# Design review: a minibinder against a DUF3168 protein

The target was a DUF3168 domain-containing protein from Hyphomicrobiales, possibly a single domain of it, and the binder was a helical design of 92 residues.

Target sequence: MAVDLSRPLKAAIVDHIAADPGVLAFVPLDRIYAMSPPANPVWPFIRYGSPITGGFEATCWNGSTTRVTIHAFAETKTTYAGEDRALDIAAAIVNAMGSFAPDGLGVIECEWLQTRCIQEDGEADRWHSITEFDVTVIKTV

Starting binder: NKKDEKLKKELEELQRKALKNAMKQVRRGHKAEAASDDMLKTAYAIADNENFKDYAANPEHRKEIDDRLEEYVKLIEEEEKEYEEEQKKKNQ

Predicted complex (target, then binder):
């Protein structure tokens, strides 16, 4: 097997987003999760989404291509609508990923594919954005 | 030969993507030197990949790769100057 870089890529993306001032303006560092959040997380929060079923590939030659999703959760408050906030967090994520250049991984491609925003089932004031990227990285020496 | 031509095209395509990424970084305010270092590390990691390393070890091919990547560094420097000039005009 060539090199599956999914774990180092996940760590690098989460660290990058958690260090971005534009993202931190909306979501504090302790609410940016690399894995499942706690059972009753404080809103708003961000979660790295993985895996995307059926279309997810790691290709081979000491590099990989990953379909990355990043989820932002926001609820309506007196100062903002939850849908608008979830979209604002997603835009901050897109902007942060535009400068993604981690140590130890050469970024061949980091392409924003789409953002979707959906209302949580049974939750009138709770919203969830899903931002997708195609990220191709190679291990550097 | 046909195999070498295919590998040349594929290697160039991947290295050009690394150039495009470096140009994006410059247009977000990163220094050209840092963006060039990242591009060169990525581009040579591609050339040293199992698929390309025998091709890239040929002295003639290696020279072509080195010359092209040196030109890419100059392109990144020019992109930085162009971006900085655009920002000055915006702020006038």
């Amino acid at each position: 097997m060539a090199v599956d870089l999914s774990r180092p890529l996940k760590a690098a993306i989460v660290d990058h987003i958690a260090a971005d001032p534009g993202v931190l303006a909306f979501v504090p560092l302790d609410r940016i999760y690399a894995m499942s959040p706690p059972a009753n997380p404080v809103w708003p929060f961000i979660r790295y989404g993985s895996p995307i079923t059926g279309g997810f590939e790691a290709t081979c030659w000491n590099g990989s291509t990953t379909r990355v999703t990043i989820h932002a959760f926001a609820e309506t408050k007196t100062t903002y609508a939850g849908e608008d906030r979830a979209l604002d967090i997603a835009a901050a994520i897109v902007n942060a990923m535009g400068s993604f250049a981690p140590d130890g991984l050469g970024v061949i491609e980091c392409e924003w594919l789409q953002t979707r925003c959906i209302q949580e089932d049974g939750e009138a004031d709770r919203w969830h954005s899903i931002t997708e990227f195609d990220v191709t990285v190679i291990k550097t020496v | 030969n046909k195999k070498d031509e295919k590998l040349k095209k594929e290697l160039e395509e991947l290295q050009r993507k690394a150039l495009k990424n470096a140009m994006k970084q410059v247009r977000r305010g990163h220094k050209a030197e840092a963006a060039s270092d990242d591009m060169l590390k990525t581009a040579y990691a591609i050339a040293d990949n199992e698929n390309f390393k025998d091709y890239a070890a040929n002295p003639e091919h290696r020279k072509e790769i080195d010359d092209r990547l040196e030109e890419y560094v100059k392109l990144i420097e020019e992109e930085e100057k162009e971006y900085e000039e655009e920002q000055k005009k915006k702020n006038q």

The target's site ran from a helix bearing Asn95, Gly98 and Ser99, through a loop around Ala101, into the strand from Leu105 to Glu111. It also included Ile138, Thr140 and the loop around Trp61. The starting binder met it mainly with its first two helices and the loop after them.

All structures and effects on binding described here were computed, not measured. Each step mutated the parent sequence, meaning the best binder up to that point.

## 1. Leu14→Ile and His30→Met

In the starting binder, Leu14 on helix 1 grazed target Trp61 and Ile108, and His30 in the following loop grazed target Ser99. Modelled with the target, the Leu14→Ile, His30→Met variant was seemingly a stronger binder, and both mutations were carried forward.

Ile14 packed against target Trp61 and Ile108, while Met30 lightly touched target Ser99 and Ala101. Binder Gln25 and Arg28 gained hydrogen bonds to the target backbone at Phe100 and Val94, respectively. Isoleucine's branching may have fitted the hydrophobic patch better, but neither mutation was tested alone.

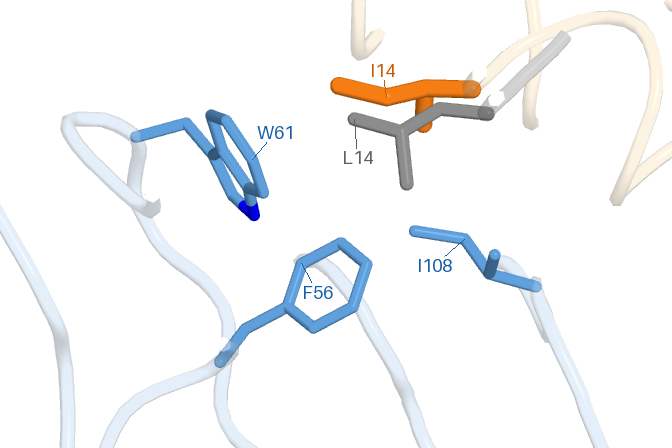
Leu14→Ile near target Phe56, Trp61 and Ile108, with the old side chain gray, the new one orange and target residues blue. The close-ups each come from a single predicted structure, whose polar contacts are dashed; the text follows the consensus of the predictions, so the two can differ.

## 2. Asn21→Arg and Lys41→Met

Binder Asn21, on helix 1, brushed the target strand from Val107 to Cys110. Binder Lys41, on helix 2, hydrogen-bonded to the target backbone at Pro102 and Leu105 and rested against target Thr140. With Asn21→Arg and Lys41→Met, the binder was expected to bind far less avidly than the parent sequence, which was retained.

No reliable placement on the target emerged. Arginine may have crowded the strand, and methionine could not donate lysine's hydrogen bonds.

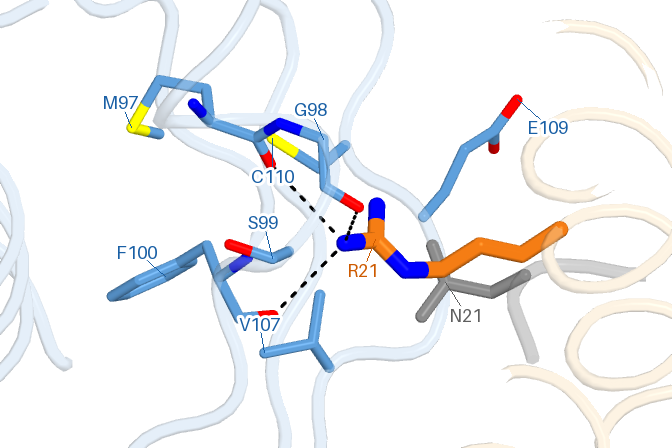
Asn21→Arg near target Phe100, Val107, Glu109 and Cys110.

## 3. Asn21→Met and Asn49→Glu

Asn21→Met changed the same strand-facing position, and Asn49→Glu replaced a binder loop residue lying against target Trp61. With this pair, predicted binding ended up far worse, and neither mutation was kept.

The complex was too uncertain to reveal contacts. Extra bulk at position 21 or a poorly solvated charge beside the tryptophan could have been responsible.

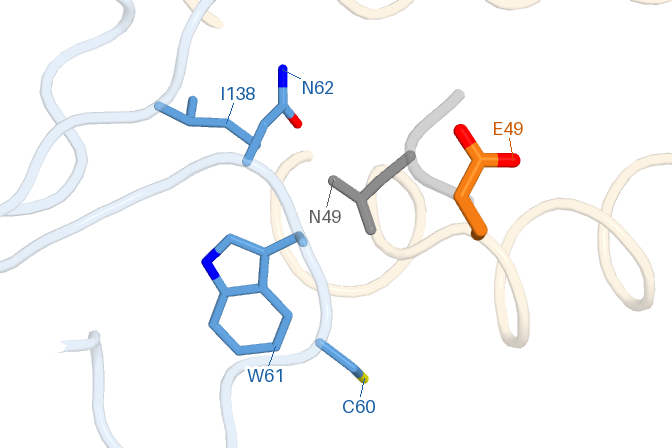
Asn49→Glu, laid onto the parent's pose, near target Cys60, Trp61, Asn62 and Ile138.

## 4. Asn21→Asp and Lys41→Met

Asn21→Asp added charge beside the target strand with little change in size, while Lys41→Met again removed the amine bonded to target Pro102 and Leu105. In terms of predicted binding, this was a large setback, and the parent sequence stood.

No dependable binding geometry was found. Aspartate might have been repelled by target Glu109, although Lys41→Met, shared with step 2, could equally have explained both results.

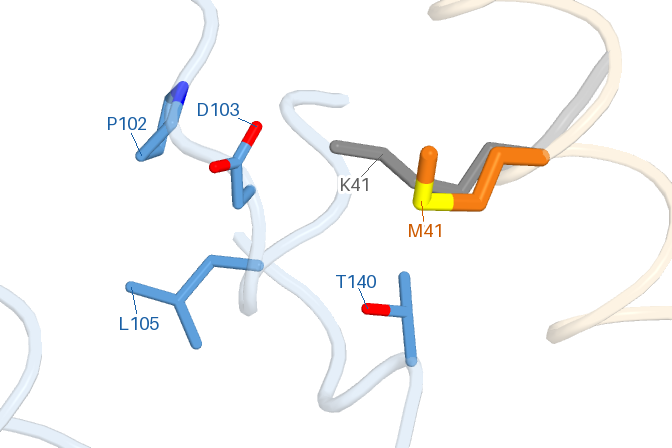
Lys41→Met, laid onto the parent's pose, near target Pro102, Asp103, Leu105 and Thr140.

## 5. Lys24→Met and Phe52→Trp

Binder Lys24 on helix 1 only skimmed target Cys110, as Phe52 on helix 3 did target Trp61. The modelled Lys24→Met, Phe52→Trp variant appeared to be a far weaker binder and was set aside.

Its position on the target was unresolved. Losing a positive charge near an acidic stretch of strand, or accommodating a larger ring, may have been costly despite the light original contacts.

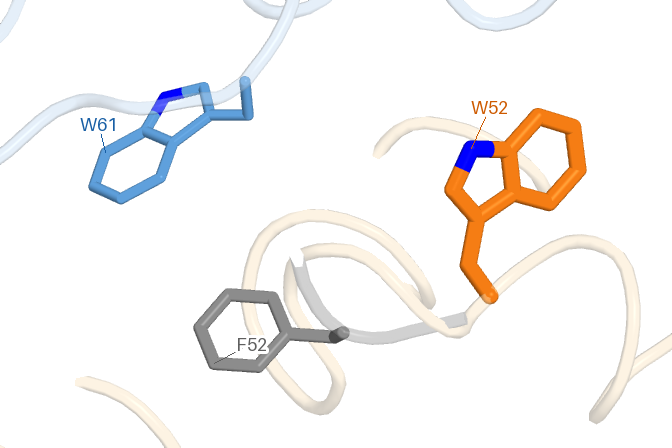
Phe52→Trp, laid onto the parent's pose, beside target Trp61.

## 6. Asp38→His

Binder Asp38, on helix 2, rested against target Ala101. The binder with Asp38→His was predicted to bind far more avidly than the parent sequence, and it became the new parent.

His38 packed against target Ala101, Pro102 and Val107 and hydrogen-bonded to the Val107 backbone. Binder Lys24 gained a salt bridge to target Glu111, while binder Arg28 lost its bond to target Val94 and binder Lys41 eased away from target Thr140. The gain belonged to this single mutation, probably because a compact, largely neutral ring could both pack against the loop and pair with the strand's backbone.

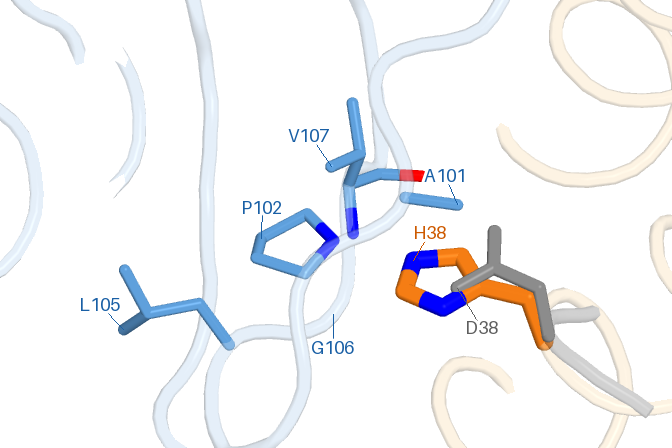
Asp38→His near target Ala101, Pro102 and Val107.

## 7. Lys41→Thr

Binder Lys41 by now only grazed target Thr140. With Lys41→Thr, the binder ended up binding about as well as before in the prediction, so lysine stayed.

Thr41 sat more closely against target Thr140, and binder Arg28 regained its bond to target Val94, but binder Lys24 lost its salt bridge. These changes may have cancelled out. With His38 present, lysine at position 41 appeared dispensable.

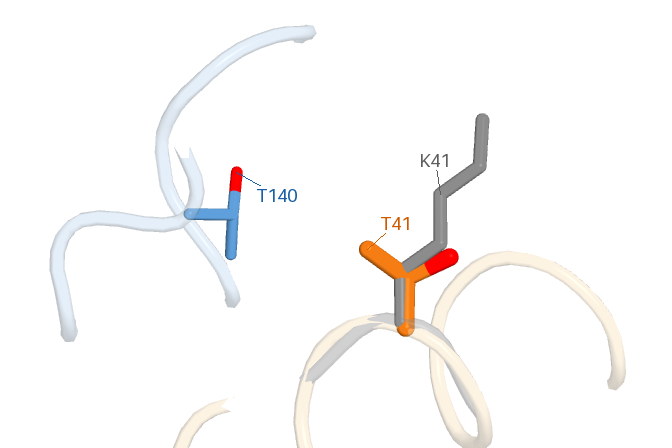
Lys41→Thr beside target Thr140.

## 8. His38→Arg

His38→Arg replaced the ring that contacted target Ala101 and Pro102 and bonded to the target's Val107 backbone. For computed binding, this was a long way backward from the parent sequence, and histidine remained.

Arg38 hydrogen-bonded to the target backbone at Ala101 and Pro102 and formed a salt bridge with target Asp103, but no longer engaged target Val107. New polar contacts on the loop apparently could not replace histidine's fit against the strand.

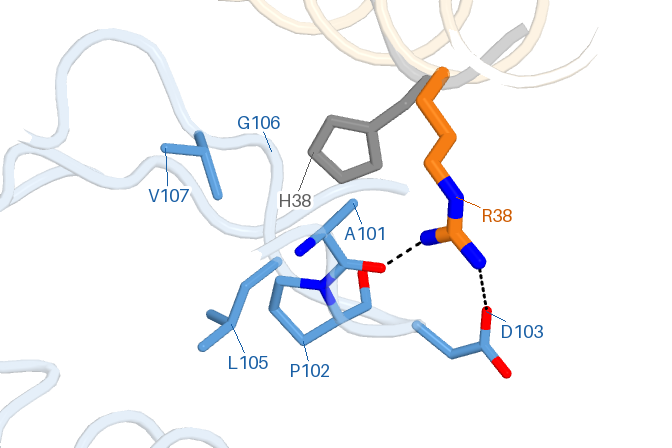
His38→Arg near target Ala101, Pro102, Asp103 and Val107.

## 9. Ala18→Gly and Phe52→Tyr

Binder Ala18, on helix 1, lightly touched target Ile108, and binder Phe52 had no consistent target contact. In the modelled complex, the Ala18→Gly, Phe52→Tyr variant seemed a much weaker binder, and it was dropped.

Gly18 still brushed target Ile108, Tyr52 packed against target Cys60 and Trp61, and binder Ile46 also reached that tryptophan. These contacts did not explain the loss. Glycine's flexibility may have destabilized helix 1.

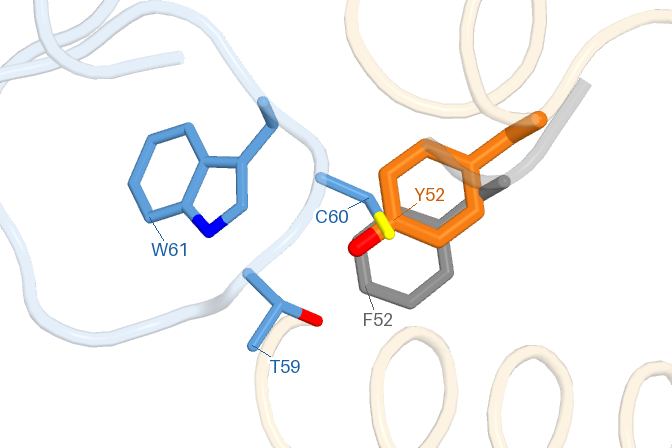
Phe52→Tyr near target Thr59, Cys60 and Trp61.

## 10. Glu10→His and His38→Gln

Glu10→His altered a helix 1 residue with no lasting target contact, and His38→Gln replaced the ring lying against target Ala101, Pro102 and Val107. This binder was expected to bind less avidly than the parent sequence and was not kept.

His10 met target Thr59. Gln38 preserved the backbone bond to target Val107 but packed only against target Ala101. Binder Thr42 gained contacts on the strand, while binder Ile14 lost target Trp61. Glutamine may have copied histidine's hydrogen bonding without its shape, although the paired mutation left this uncertain.

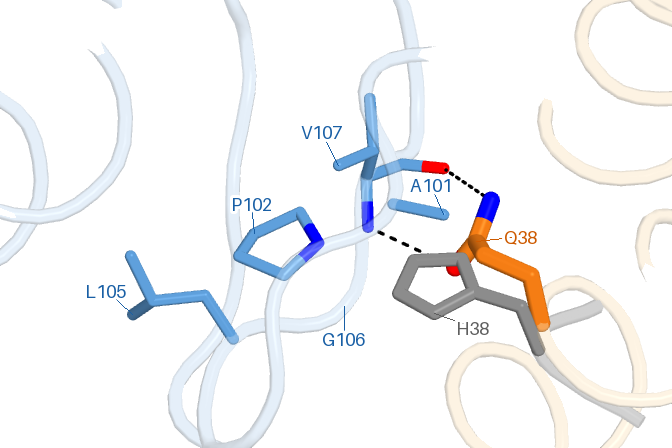
His38→Gln near target Ala101, Pro102 and Val107.

## 11. Asn21→Met and Asn49→Phe

Asn21→Met and Asn49→Phe put hydrophobic side chains where the binder's asparagines had brushed the target strand and leaned on target Trp61. Predicted binding came out far worse, and both asparagines stayed.

The binder could not be placed reliably. Asn21→Met was common to this step and step 3, and every variant changing Asn21 had fared similarly. That suggested a need for a small, neutral polar residue there, though the position was never changed alone.

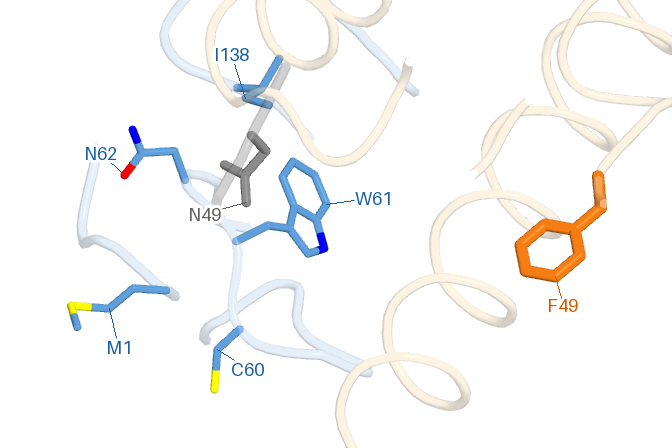
Asn49→Phe, laid onto the parent's pose, near target Cys60, Trp61, Asn62 and Ile138.

## 12. Lys17→Gly and Asn51→Leu

Binder Lys17, on helix 1, lay across target Ile108 and Glu109, forming a salt bridge with the latter. Binder loop residue Asn51 contacted target Cys60 and bonded to its backbone. In terms of predicted binding, Lys17→Gly with Asn51→Leu was a major decline, leaving the parent sequence unchanged.

Gly17 merely grazed target Ile108, and Leu51 traded the backbone bond for packing against target Trp61. The salt bridges from binder positions 17 and 24 vanished, and binder Ile46 lost target Ile108. Replacing a well-engaged lysine with a poor helix former was the likelier cause.

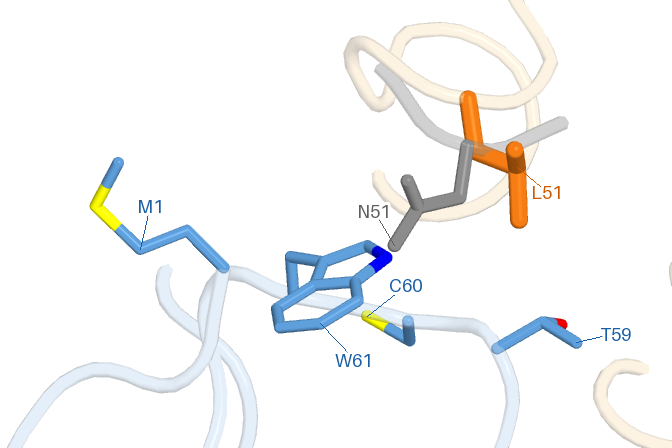
Asn51→Leu near target Thr59, Cys60 and Trp61.

## 13. His38→Leu

His38→Leu put an aliphatic side chain in place of the ring engaging target Ala101, Pro102 and Val107. Modelled with the target, the variant was seemingly a far weaker binder and was discarded.

No trustworthy complex resulted. Leucine's side chain is neither flat nor able to hydrogen-bond, so hydrophobic bulk alone was probably insufficient.

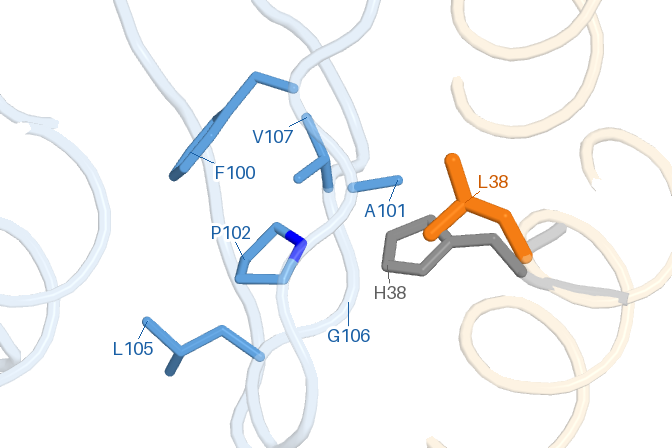
His38→Leu, laid onto the parent's pose, near target Ala101, Pro102 and Val107.

## 14. Lys17→Arg and His38→Glu

Lys17→Arg kept the positive charge that paired with target Glu109, while His38→Glu substituted an acid for the ring at target Pro102 and Val107. The binder was predicted to bind much less avidly than the parent sequence, and neither mutation was adopted.

Arg17 maintained the salt bridge and reached target Phe56. Glu38 bonded to the target's Val107 backbone but packed only against target Ala101. Binder Asn21 and Lys41 gained bonds to the target backbone, while binder Ile14 lost target Ile108. Reduced packing and a negative charge at position 38 plausibly outweighed the gains, though Arg17 may have contributed.

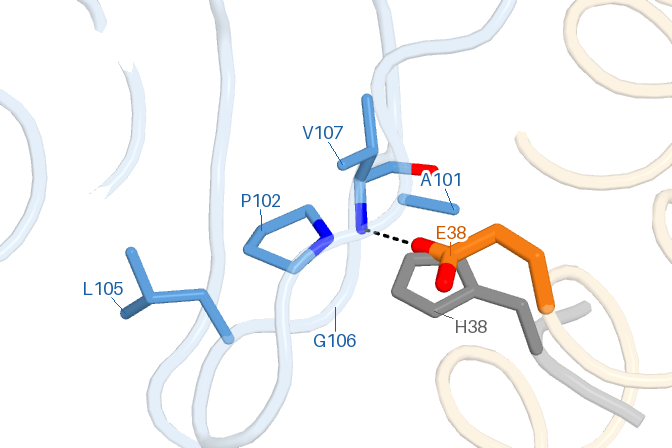
His38→Glu near target Ala101, Pro102 and Val107.

## 15. His38→Trp

His38→Trp enlarged the ring that sat against the target loop and bonded to the target's Val107 backbone. Computed binding ended up far worse, and histidine was retained.

Trp38 still packed against target Ala101, Pro102 and Val107, but its hydrogen bond moved to the Pro102 backbone. Binder Gln25 lost its bond to target Phe100, and binder Lys24 its salt bridge. The larger ring probably displaced the surrounding polar contacts.

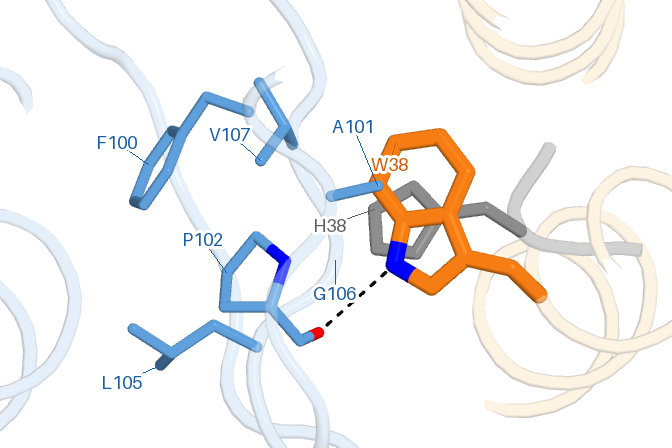
His38→Trp near target Phe100, Ala101, Pro102 and Val107.

## 16. Arg28→His and Asn51→Ile

Binder Arg28, on helix 1, rested on target Gly98, and binder Asn51 bonded to the target's Cys60 backbone. In terms of predicted binding, Arg28→His with Asn51→Ile was an improvement over the parent sequence, and both were kept.

His28 spread across target Asn95, Gly98 and Ser99, while Ile51 packed against target Thr59 and Trp61. Binder Lys24 exchanged its salt bridge for a backbone bond to target Cys110, and binder Gln25 gained contact with target Ser99. Broader packing on both the helix and the tryptophan loop probably helped, though neither mutation could be credited separately.

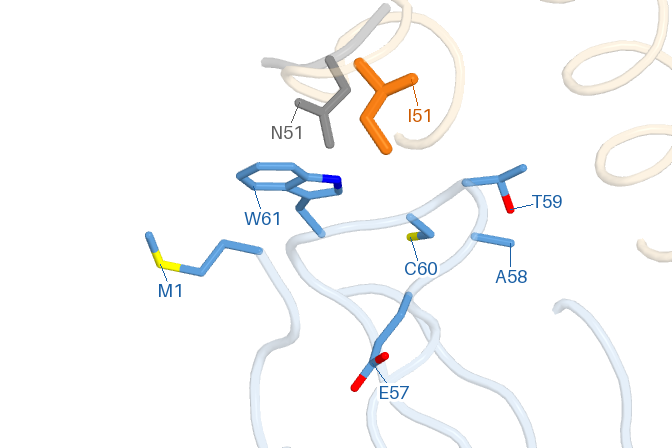
Asn51→Ile near target Thr59, Cys60 and Trp61.

## The resulting design and what the target favors

The step 16 variant was the best overall, carrying Leu14→Ile, Arg28→His, His30→Met, Asp38→His and Asn51→Ile. Its interface was modelled with confidence, and its predicted binding was far better than the starting binder's.

Final binder: NKKDEKLKKELEEIQRKALKNAMKQVRHGMKAEAASDHMLKTAYAIADNEIFKDYAANPEHRKEIDDRLEEYVKLIEEEEKEYEEEQKKKNQ

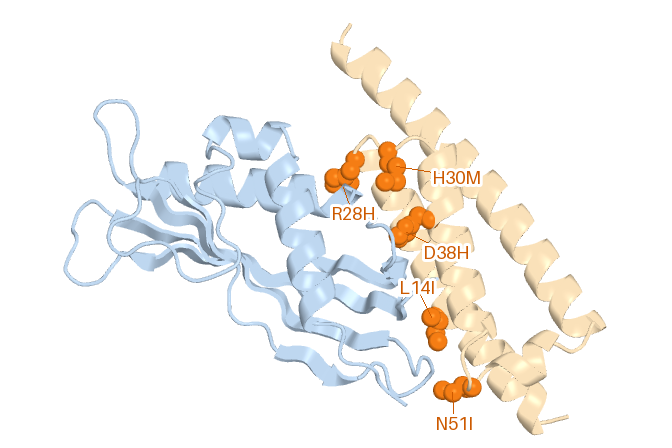
The final complex, with the target pale blue, the binder pale orange and side chains differing from the start as orange spheres.

The predictions most clearly favored histidine at binder position 38, combining packing on target Ala101 and Pro102 with a backbone bond to target Val107. They also favored a design with compact hydrophobic side chains: Ile14, Ala45 and Ile46 over the target's Ile108 and Ile138 patch, and Ile51 beside Asn49 on target Trp61. Binder His28 covered the target helix, Lys17 lay on the strand, and Lys24 and Gln25 supplied hydrogen bonds to the target backbone. Support for Ile14, His28, Met30 and Ile51 came only from paired mutations, and position 41 tolerated threonine once His38 was present.

The predictions argued against larger, charged or purely aliphatic residues at binder position 38 and, less certainly, against replacing Asn21 or putting glycine in helix 1. They favored close fit paired with well-placed backbone hydrogen bonds over simply adding contacts.